Researcher: What are we starting from, and how does it sit?

Modeller: The target is a bacterial DUF4222 domain-containing protein: MQKGFNSDITVRGQKYHVQTEDWGMQNPFLVSRIFCNGAVMKTIKIPHEQVLKSGSTHKEDAIRHALHRQHSTIIDTLMAGGMP

The binder is a nanobody, numbered sequentially along its chain: QVQLVESGGGSVQAGGSLRLSCAASGSTSSIDTMGWFRQAPGKEREGVAALQLFIGFAYYADSVKGRFTVSLDNAKNTVYLQMNSLKPEDTALYYCAAQGPFGEYLWNPKDADYWGQGTQVTVSA

Computed backbone of the complex, before any changes:
Amino acid sequence: MQKGFNSDITVRGQKYHVQTEDWGMQNPFLVSRIFCNGAVMKTIKIPHEQVLKSGSTHKEDAIRHALHRQHSTIIDTLMAGGMP
Amino acid sequence: QVQLVESGGGSVQAGGSLRLSCAASGSTSSIDTMGWFRQAPGKEREGVAALQLFIGFAYYADSVKGRFTVSLDNAKNTVYLQMNSLKPEDTALYYCAAQGPFGEYLWNPKDADYWGQGTQVTVSA
Repeated sequence: MQKGFNSDITVRGQKYHVQTEDWGMQNPFLVSRIFCNGAVMKTIKIPHEQVLKSGSTHKEDAIRHALHRQHSTIIDTLMAGGMP
Repeated sequence: QVQLVESGGGSVQAGGSLRLSCAASGSTSSIDTMGWFRQAPGKEREGVAALQLFIGFAYYADSVKGRFTVSLDNAKNTVYLQMNSLKPEDTALYYCAAQGPFGEYLWNPKDADYWGQGTQVTVSA
């Protein structure tokens, strides 16, 4: 289980909170939640197997990098005017 | 409320390529993920590829990774499946599927909220 990310951003006057978590090996997903006005507006759930290469060593590093990429992509999408 | 219409199926020799299209119409703004399933005779319907539309994240079955690519044309509300290096094992009825905003991950048939009618792909040796 890798350390997650939390970000607060404001885009065109709208406040968002984005949380991205690693649910660990028992539930092997990277899960992001986008909050607006205190409610979850969108959940994005990506399985570990889709971010790991076959035969990969150093799985913890790969998961950590994927977690950061997922979180950053969501932030970039919101900043570019994407709507959850 | 959502209609999915597939096209692009056909017959091809092994090693060949085909591109499937799935045009979505109706309440398309409620679609969170679009993807492709396939069903060979005597087998269960299985996930092939899907695209999470918000972040543009594509995911694939291991058996097609490196050979198939899913993509989106936002302007046409159309998802494509580019199938390269086709093998006889890829012969199946291919279905477009879509998942609405309350779904979390489109991979098992029960995850889909909408289905197309299917398009046949036949790969001969």

Both structures and binding effects here are computed, not measured. In CDR2, binder F54 lies in a largely hydrophobic patch that includes target I34, I44, L78 and M83. Nearby, binder Q52 and I55 touch target I44, while F57, Y59 and framework Y60 meet target Q50. Binder D32 and E104 form salt bridges with target K42 and K45, respectively, and binder Y105 rests against target F29 and P47.

Researcher: What does Q to R at position 99 do?

Modeller: It is predicted to improve binding, and this mutant becomes the current lead. Neither side chain at this CDR3 position keeps in contact with the target, so the contacts don't explain the gain.

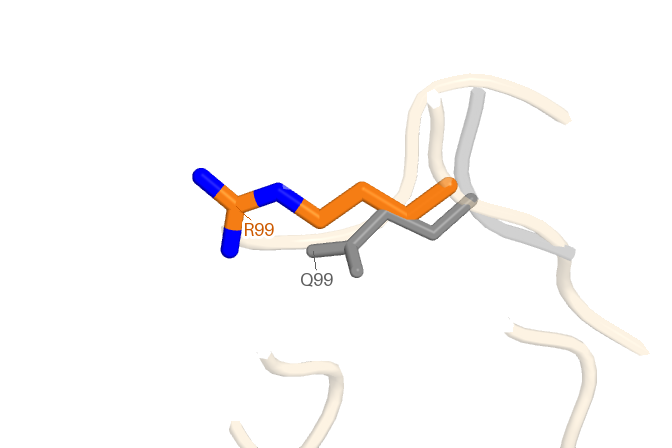
Q to R at position 99, with no target residue near enough to draw; close-ups show old side chains gray, new ones orange and target residues blue. Each close-up shows one of several predicted models, with close polar atoms joined by dashes; a bond that most other predictions lack is treated as absent in the text.

Researcher: And T to V at position 33, with R to N at position 99?

Modeller: The pair is predicted to boost binding greatly, and both mutations carry forward in the current lead. Neither position, in CDR1 or CDR3, steadily touches the target before or after. Yet hydrogen bonds appear from binder F54 to target T77, involving the backbone, and between the backbones of binder E104 and target K45. The loops may settle differently, though neither mutation can be credited alone.

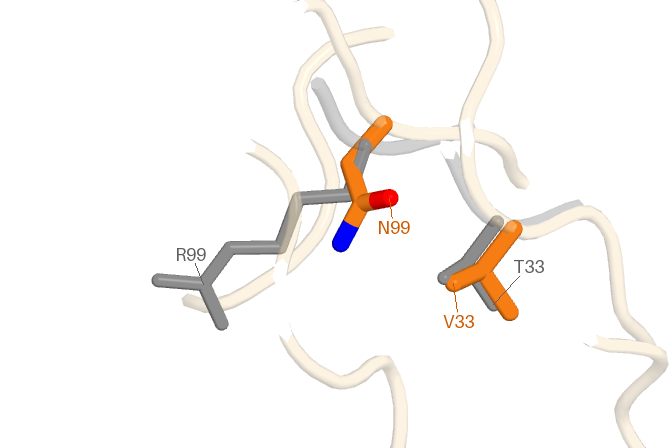
T to V at position 33 and R to N at position 99, with no target residue near enough to draw.

Researcher: What about Y to G at position 105?

Modeller: That is predicted to impair binding. Glycine gives up the ring's contacts with target F29 and P47, and both new hydrogen bonds disappear. Binder W107 now meets target P47 and Q50, perhaps compensating in part.

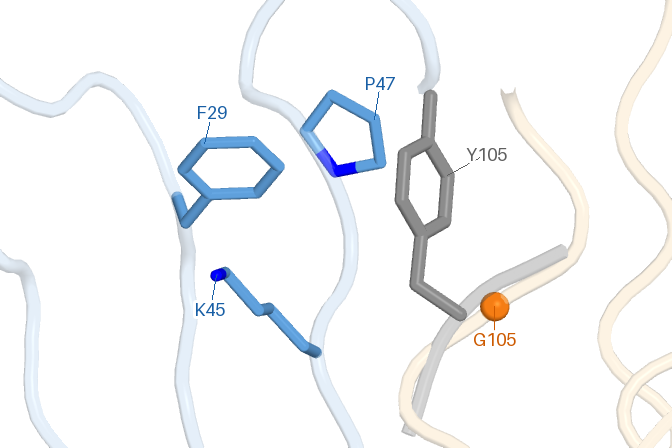
Y to G at position 105, beside target F29, K45 and P47.

Researcher: Q to M at position 52?

Modeller: This mutant is predicted to bind worse. Methionine keeps target I44 and adds I46, but binder F54 loses its I44 contact and T77 hydrogen bond, and binder Y60 its bond to target Q50. The more hydrophobic side chain seems to unsettle its neighbors.

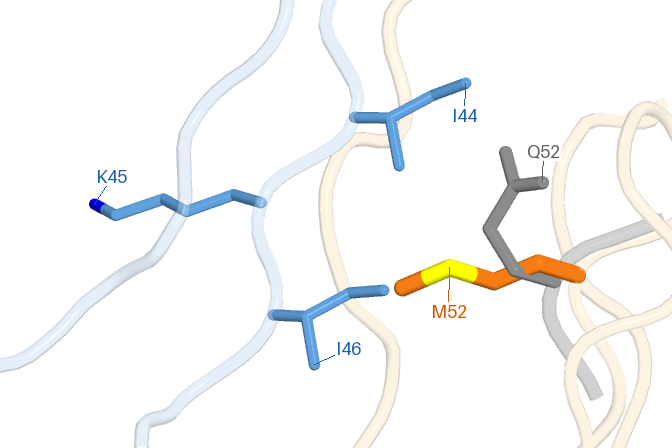
Q to M at position 52, beside target I44, K45 and I46.

Researcher: How does E to R at position 104 fare?

Modeller: It is expected to reduce affinity sharply, and no reliable pose emerges. In the current lead, the glutamate lies against target T43 and K45. Arginine brings a positive charge to a strand bearing K42 and K45, so repulsion is plausible.

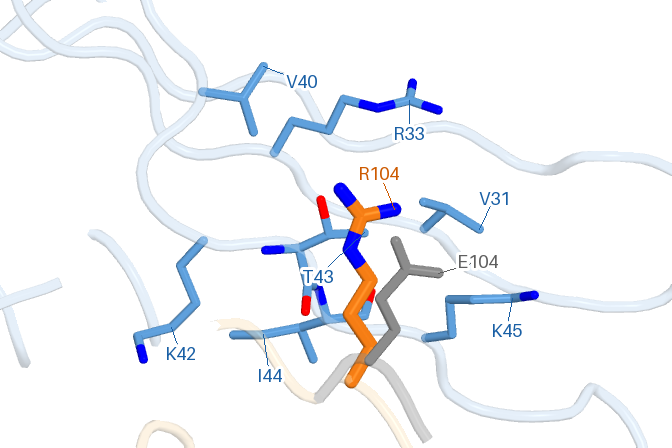
E to R at position 104, laid onto the earlier pose near target K42, T43 and K45.

Researcher: Next door, G to E at position 103?

Modeller: That is computed to be highly unfavorable, leaving the binder's placement uncertain. The glycine only grazes target T43. Glutamate may not fit there, or CDR3 may need a backbone shape that glycine adopts more easily.

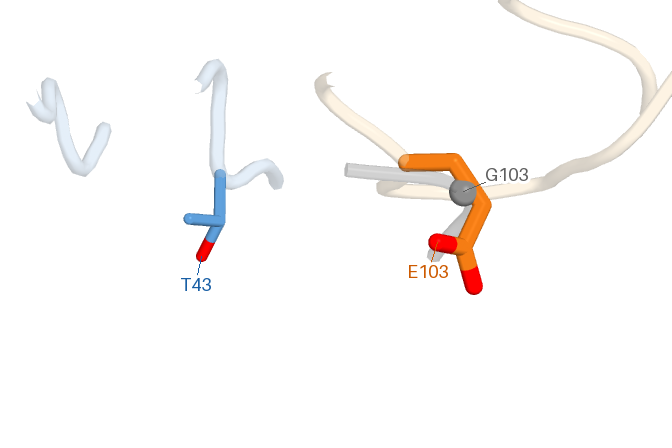
G to E at position 103, laid onto the earlier pose near target T43.

Researcher: What about Y to R at position 105?

Modeller: Binding is predicted to be far worse, with no dependable complex. A flexible, charged side chain is probably a poor partner for the nonpolar rings of target F29 and P47, where the tyrosine rests.

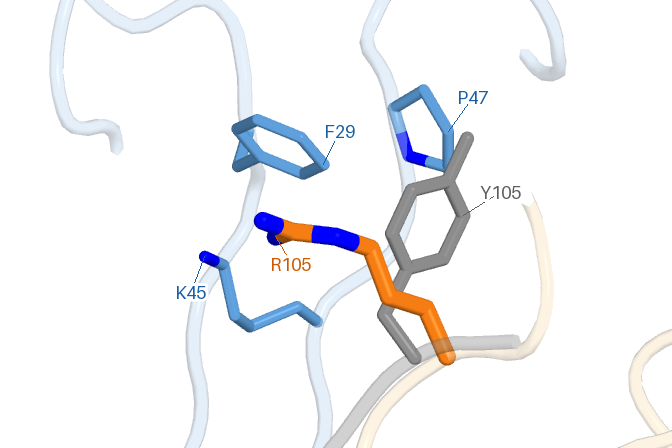
Y to R at position 105, laid onto the earlier pose near target F29, K45 and P47.

Researcher: And Y to F at position 105?

Modeller: It is predicted to diminish binding. Phenylalanine still meets target F29 and P47, so the tyrosine's hydroxyl appears to matter, although the contacts don't show why.

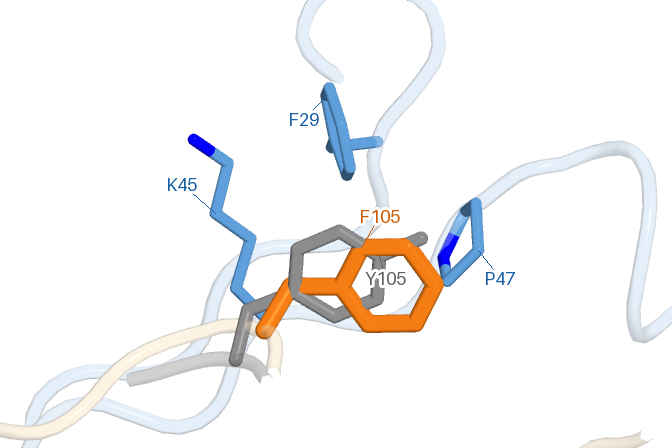
Y to F at position 105, beside target F29, K45 and P47.

Researcher: Y to V at position 59, together with F to L at position 102?

Modeller: Together they are predicted to impair binding severely. Valine keeps the contact with target Q50, while CDR3 position 102 trades a glancing touch on target V40 and M41 for one on T43. Binder E104 loses its T43 contact and K45 backbone bond, and binder F54 its bond to T77. Either smaller side chain could be responsible.

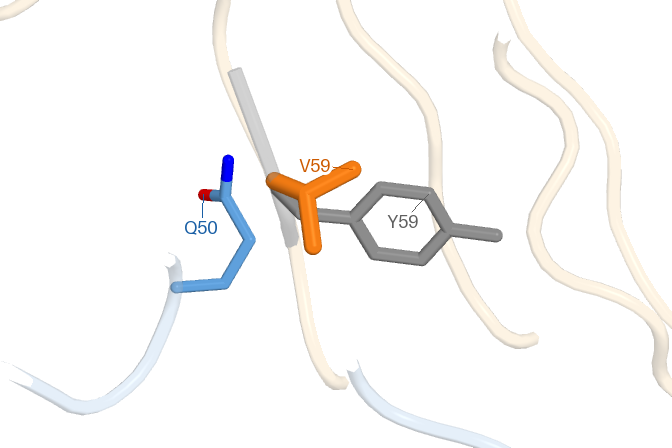
Y to V at position 59, beside target Q50.

Researcher: What happens with Y to F at position 59?

Modeller: The mutant is predicted to bind much worse. It adopts a different pose, with this ring leaving target Q50 for T77, A80, G81 and G82. The tyrosine's hydroxyl may help favor the original placement beside polar Q50.

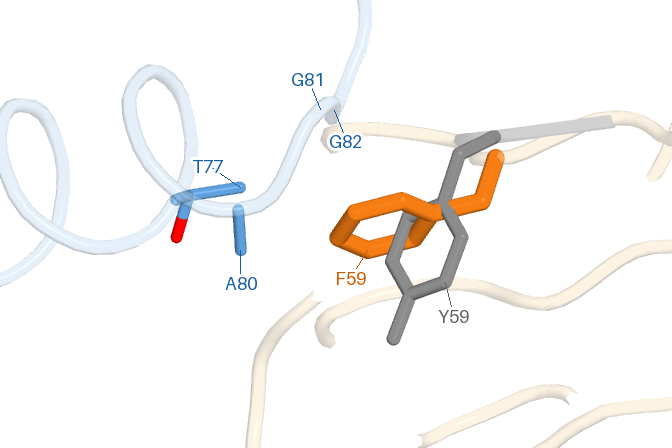
Y to F at position 59, with the old binder laid onto the new pose near target T77, A80, G81 and G82.

Researcher: I to L at position 55, plus Y to N at position 59?

Modeller: A steep drop in affinity is expected, and the pose is unresolved. Leucine reshapes a side chain that sits against target I44, T73 and I74, while asparagine removes the ring beside target Q50. Their effects can't be separated.

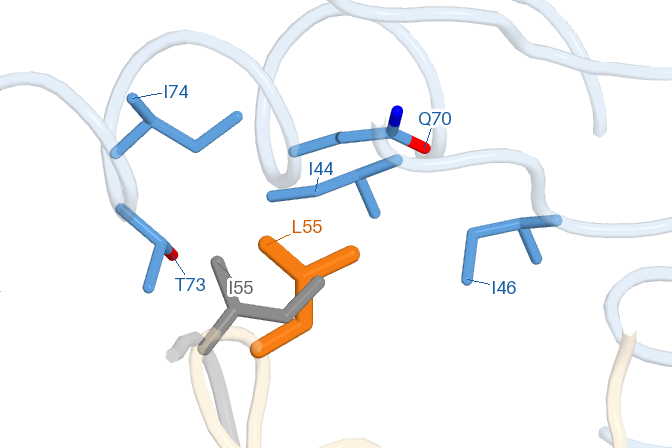
I to L at position 55, near target I44, T73 and I74.

Researcher: How about Y to L at position 105?

Modeller: That is computed to be strongly unfavorable. Leucine still reaches target F29 and P47, and binder F102 gains contacts with target V40, M41 and K42. But the hydrogen bonds to target T77 and K45 go, as does binder E104's contact with T43. Hydrophobicity alone seems insufficient here.

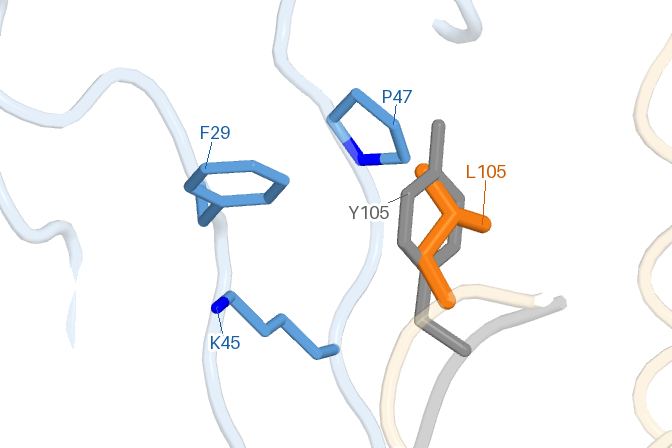
Y to L at position 105, beside target F29, K45 and P47.

Researcher: F to H at position 54, with Y to F at position 105?

Modeller: This pair is predicted to diminish binding drastically, yielding no credible pose. The mutation at 105 costs less alone, which suggests histidine adds to the damage. Its smaller, polar ring probably suits target I34, I44, L78 and M83 poorly.

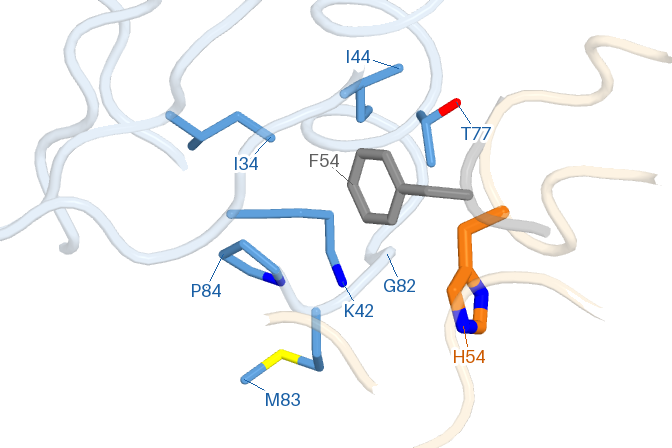
F to H at position 54, laid onto the earlier pose near target I34, I44 and M83.

Researcher: And F to W at position 54?

Modeller: It is predicted to bind far worse, with no clear docking position. Tryptophan is aromatic too, but may be too bulky for the space phenylalanine fills among target I34, K42, I44 and T77.

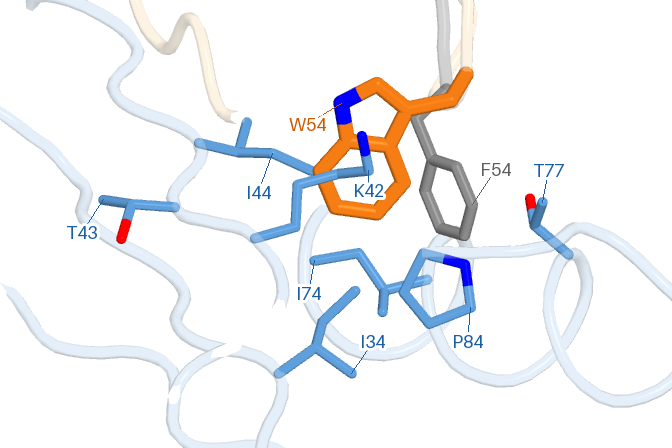
F to W at position 54, laid onto the earlier pose near target I34, K42, I44 and T77.

Researcher: F to Y at position 54, with Y to K at position 105?

Modeller: These are expected to reduce affinity greatly, and no trustworthy complex forms. Tyrosine could bury a hydroxyl in the target's hydrophobic patch, while lysine replaces the ring on target F29 and P47 with a charged chain. Either might be enough.

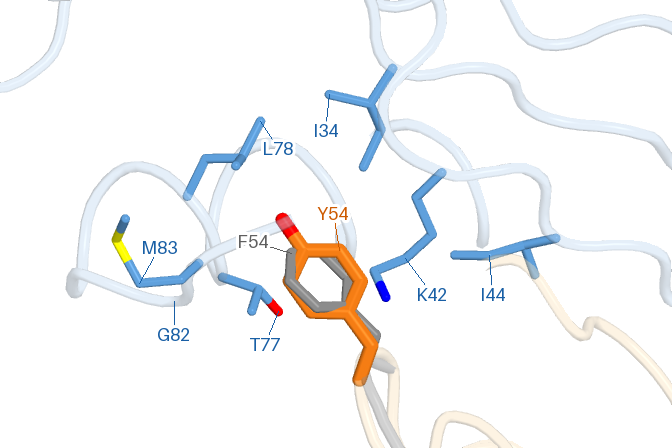
F to Y at position 54, laid onto the earlier pose near target I34, I44 and L78.

Researcher: What does Y to R at position 59 do?

Modeller: It is predicted to impair binding heavily, leaving the pose in doubt. Arginine can form hydrogen bonds, but apparently cannot stand in for tyrosine against target Q50, suggesting that ring and hydroxyl matter together.

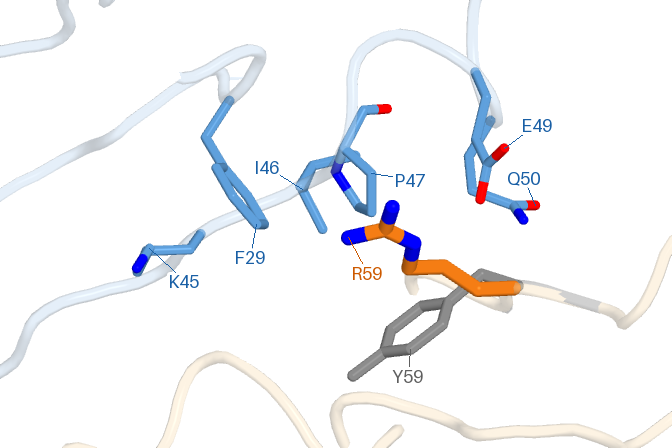
Y to R at position 59, laid onto the earlier pose near target P47, E49 and Q50.

Researcher: Q to F at position 52, and F to V at position 57?

Modeller: The combination is computed to be very unfavorable, with no settled placement. A ring at 52 may crowd target I44, while valine may fall short of target I46, Q50 and V51, which binder F57 covers. Neither is isolated here.

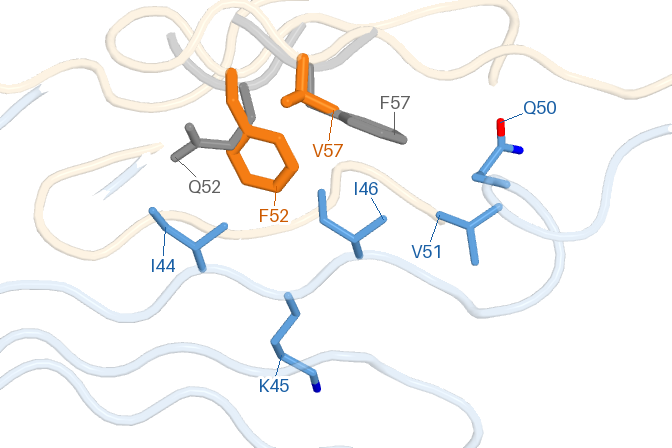
Q to F at position 52 and F to V at position 57, laid onto the earlier pose near target I44, I46, Q50 and V51.

Researcher: And Y to H at position 105?

Modeller: Much worse binding is predicted, without a reliable pose. Histidine keeps a ring, but a smaller, more polar one that probably covers target F29 and P47 less well.

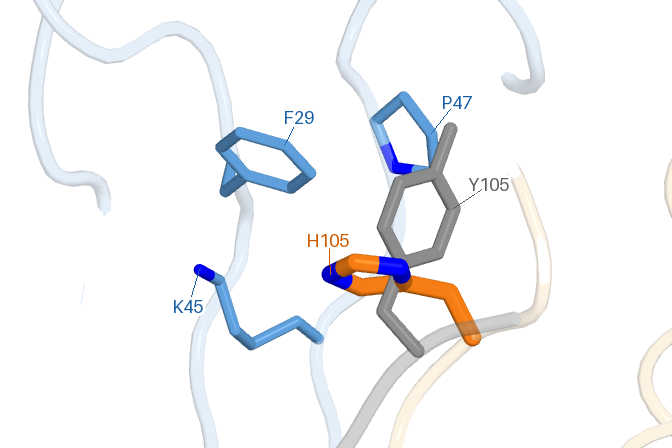
Y to H at position 105, laid onto the earlier pose near target F29, K45 and P47.

Researcher: Which design comes out best overall?

Modeller: The one differing from the start by T to V at position 33 and Q to N at position 99, predicted to bind far better, with a well-defined interface: QVQLVESGGGSVQAGGSLRLSCAASGSTSSIDVMGWFRQAPGKEREGVAALQLFIGFAYYADSVKGRFTVSLDNAKNTVYLQMNSLKPEDTALYYCAANGPFGEYLWNPKDADYWGQGTQVTVSA

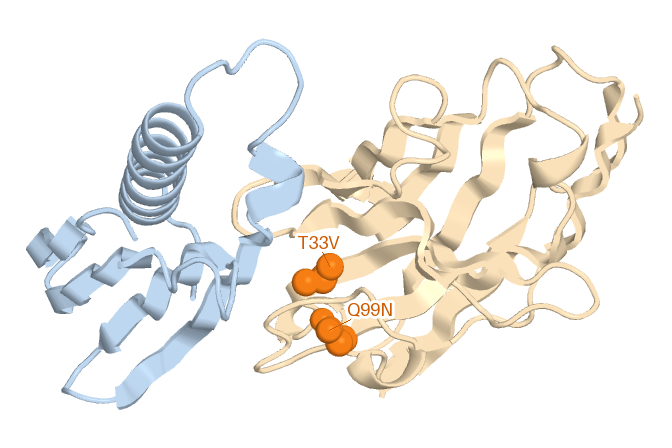
The final complex, with the target pale blue, the binder pale orange and side chains that differ from the start as orange spheres.

Researcher: So what does this target want from a binder?

Modeller: The predictions favor phenylalanine at binder position 54, in the hydrophobic patch around target I34, I44, L78 and M83. They favor tyrosine at 105 against target F29 and P47, tyrosine at 59 beside target Q50, and glutamine at 52 by target I44. Along the target's lysine-bearing strand, they favor glycine at 103 and glutamate at 104, whose backbone pairs with K45. Binder D32's salt bridge, Y60's hydrogen bond and the hydrophobic contacts of I55 and F57 complete the interface, though none is tested alone.

The predictions argue against positive charge at 59, 104 or 105, a bulkier or more polar ring at 54, and removing either tyrosine's hydroxyl. The predicted gains come from positions without steady target contact, possibly by helping the loops present the contacts they already have.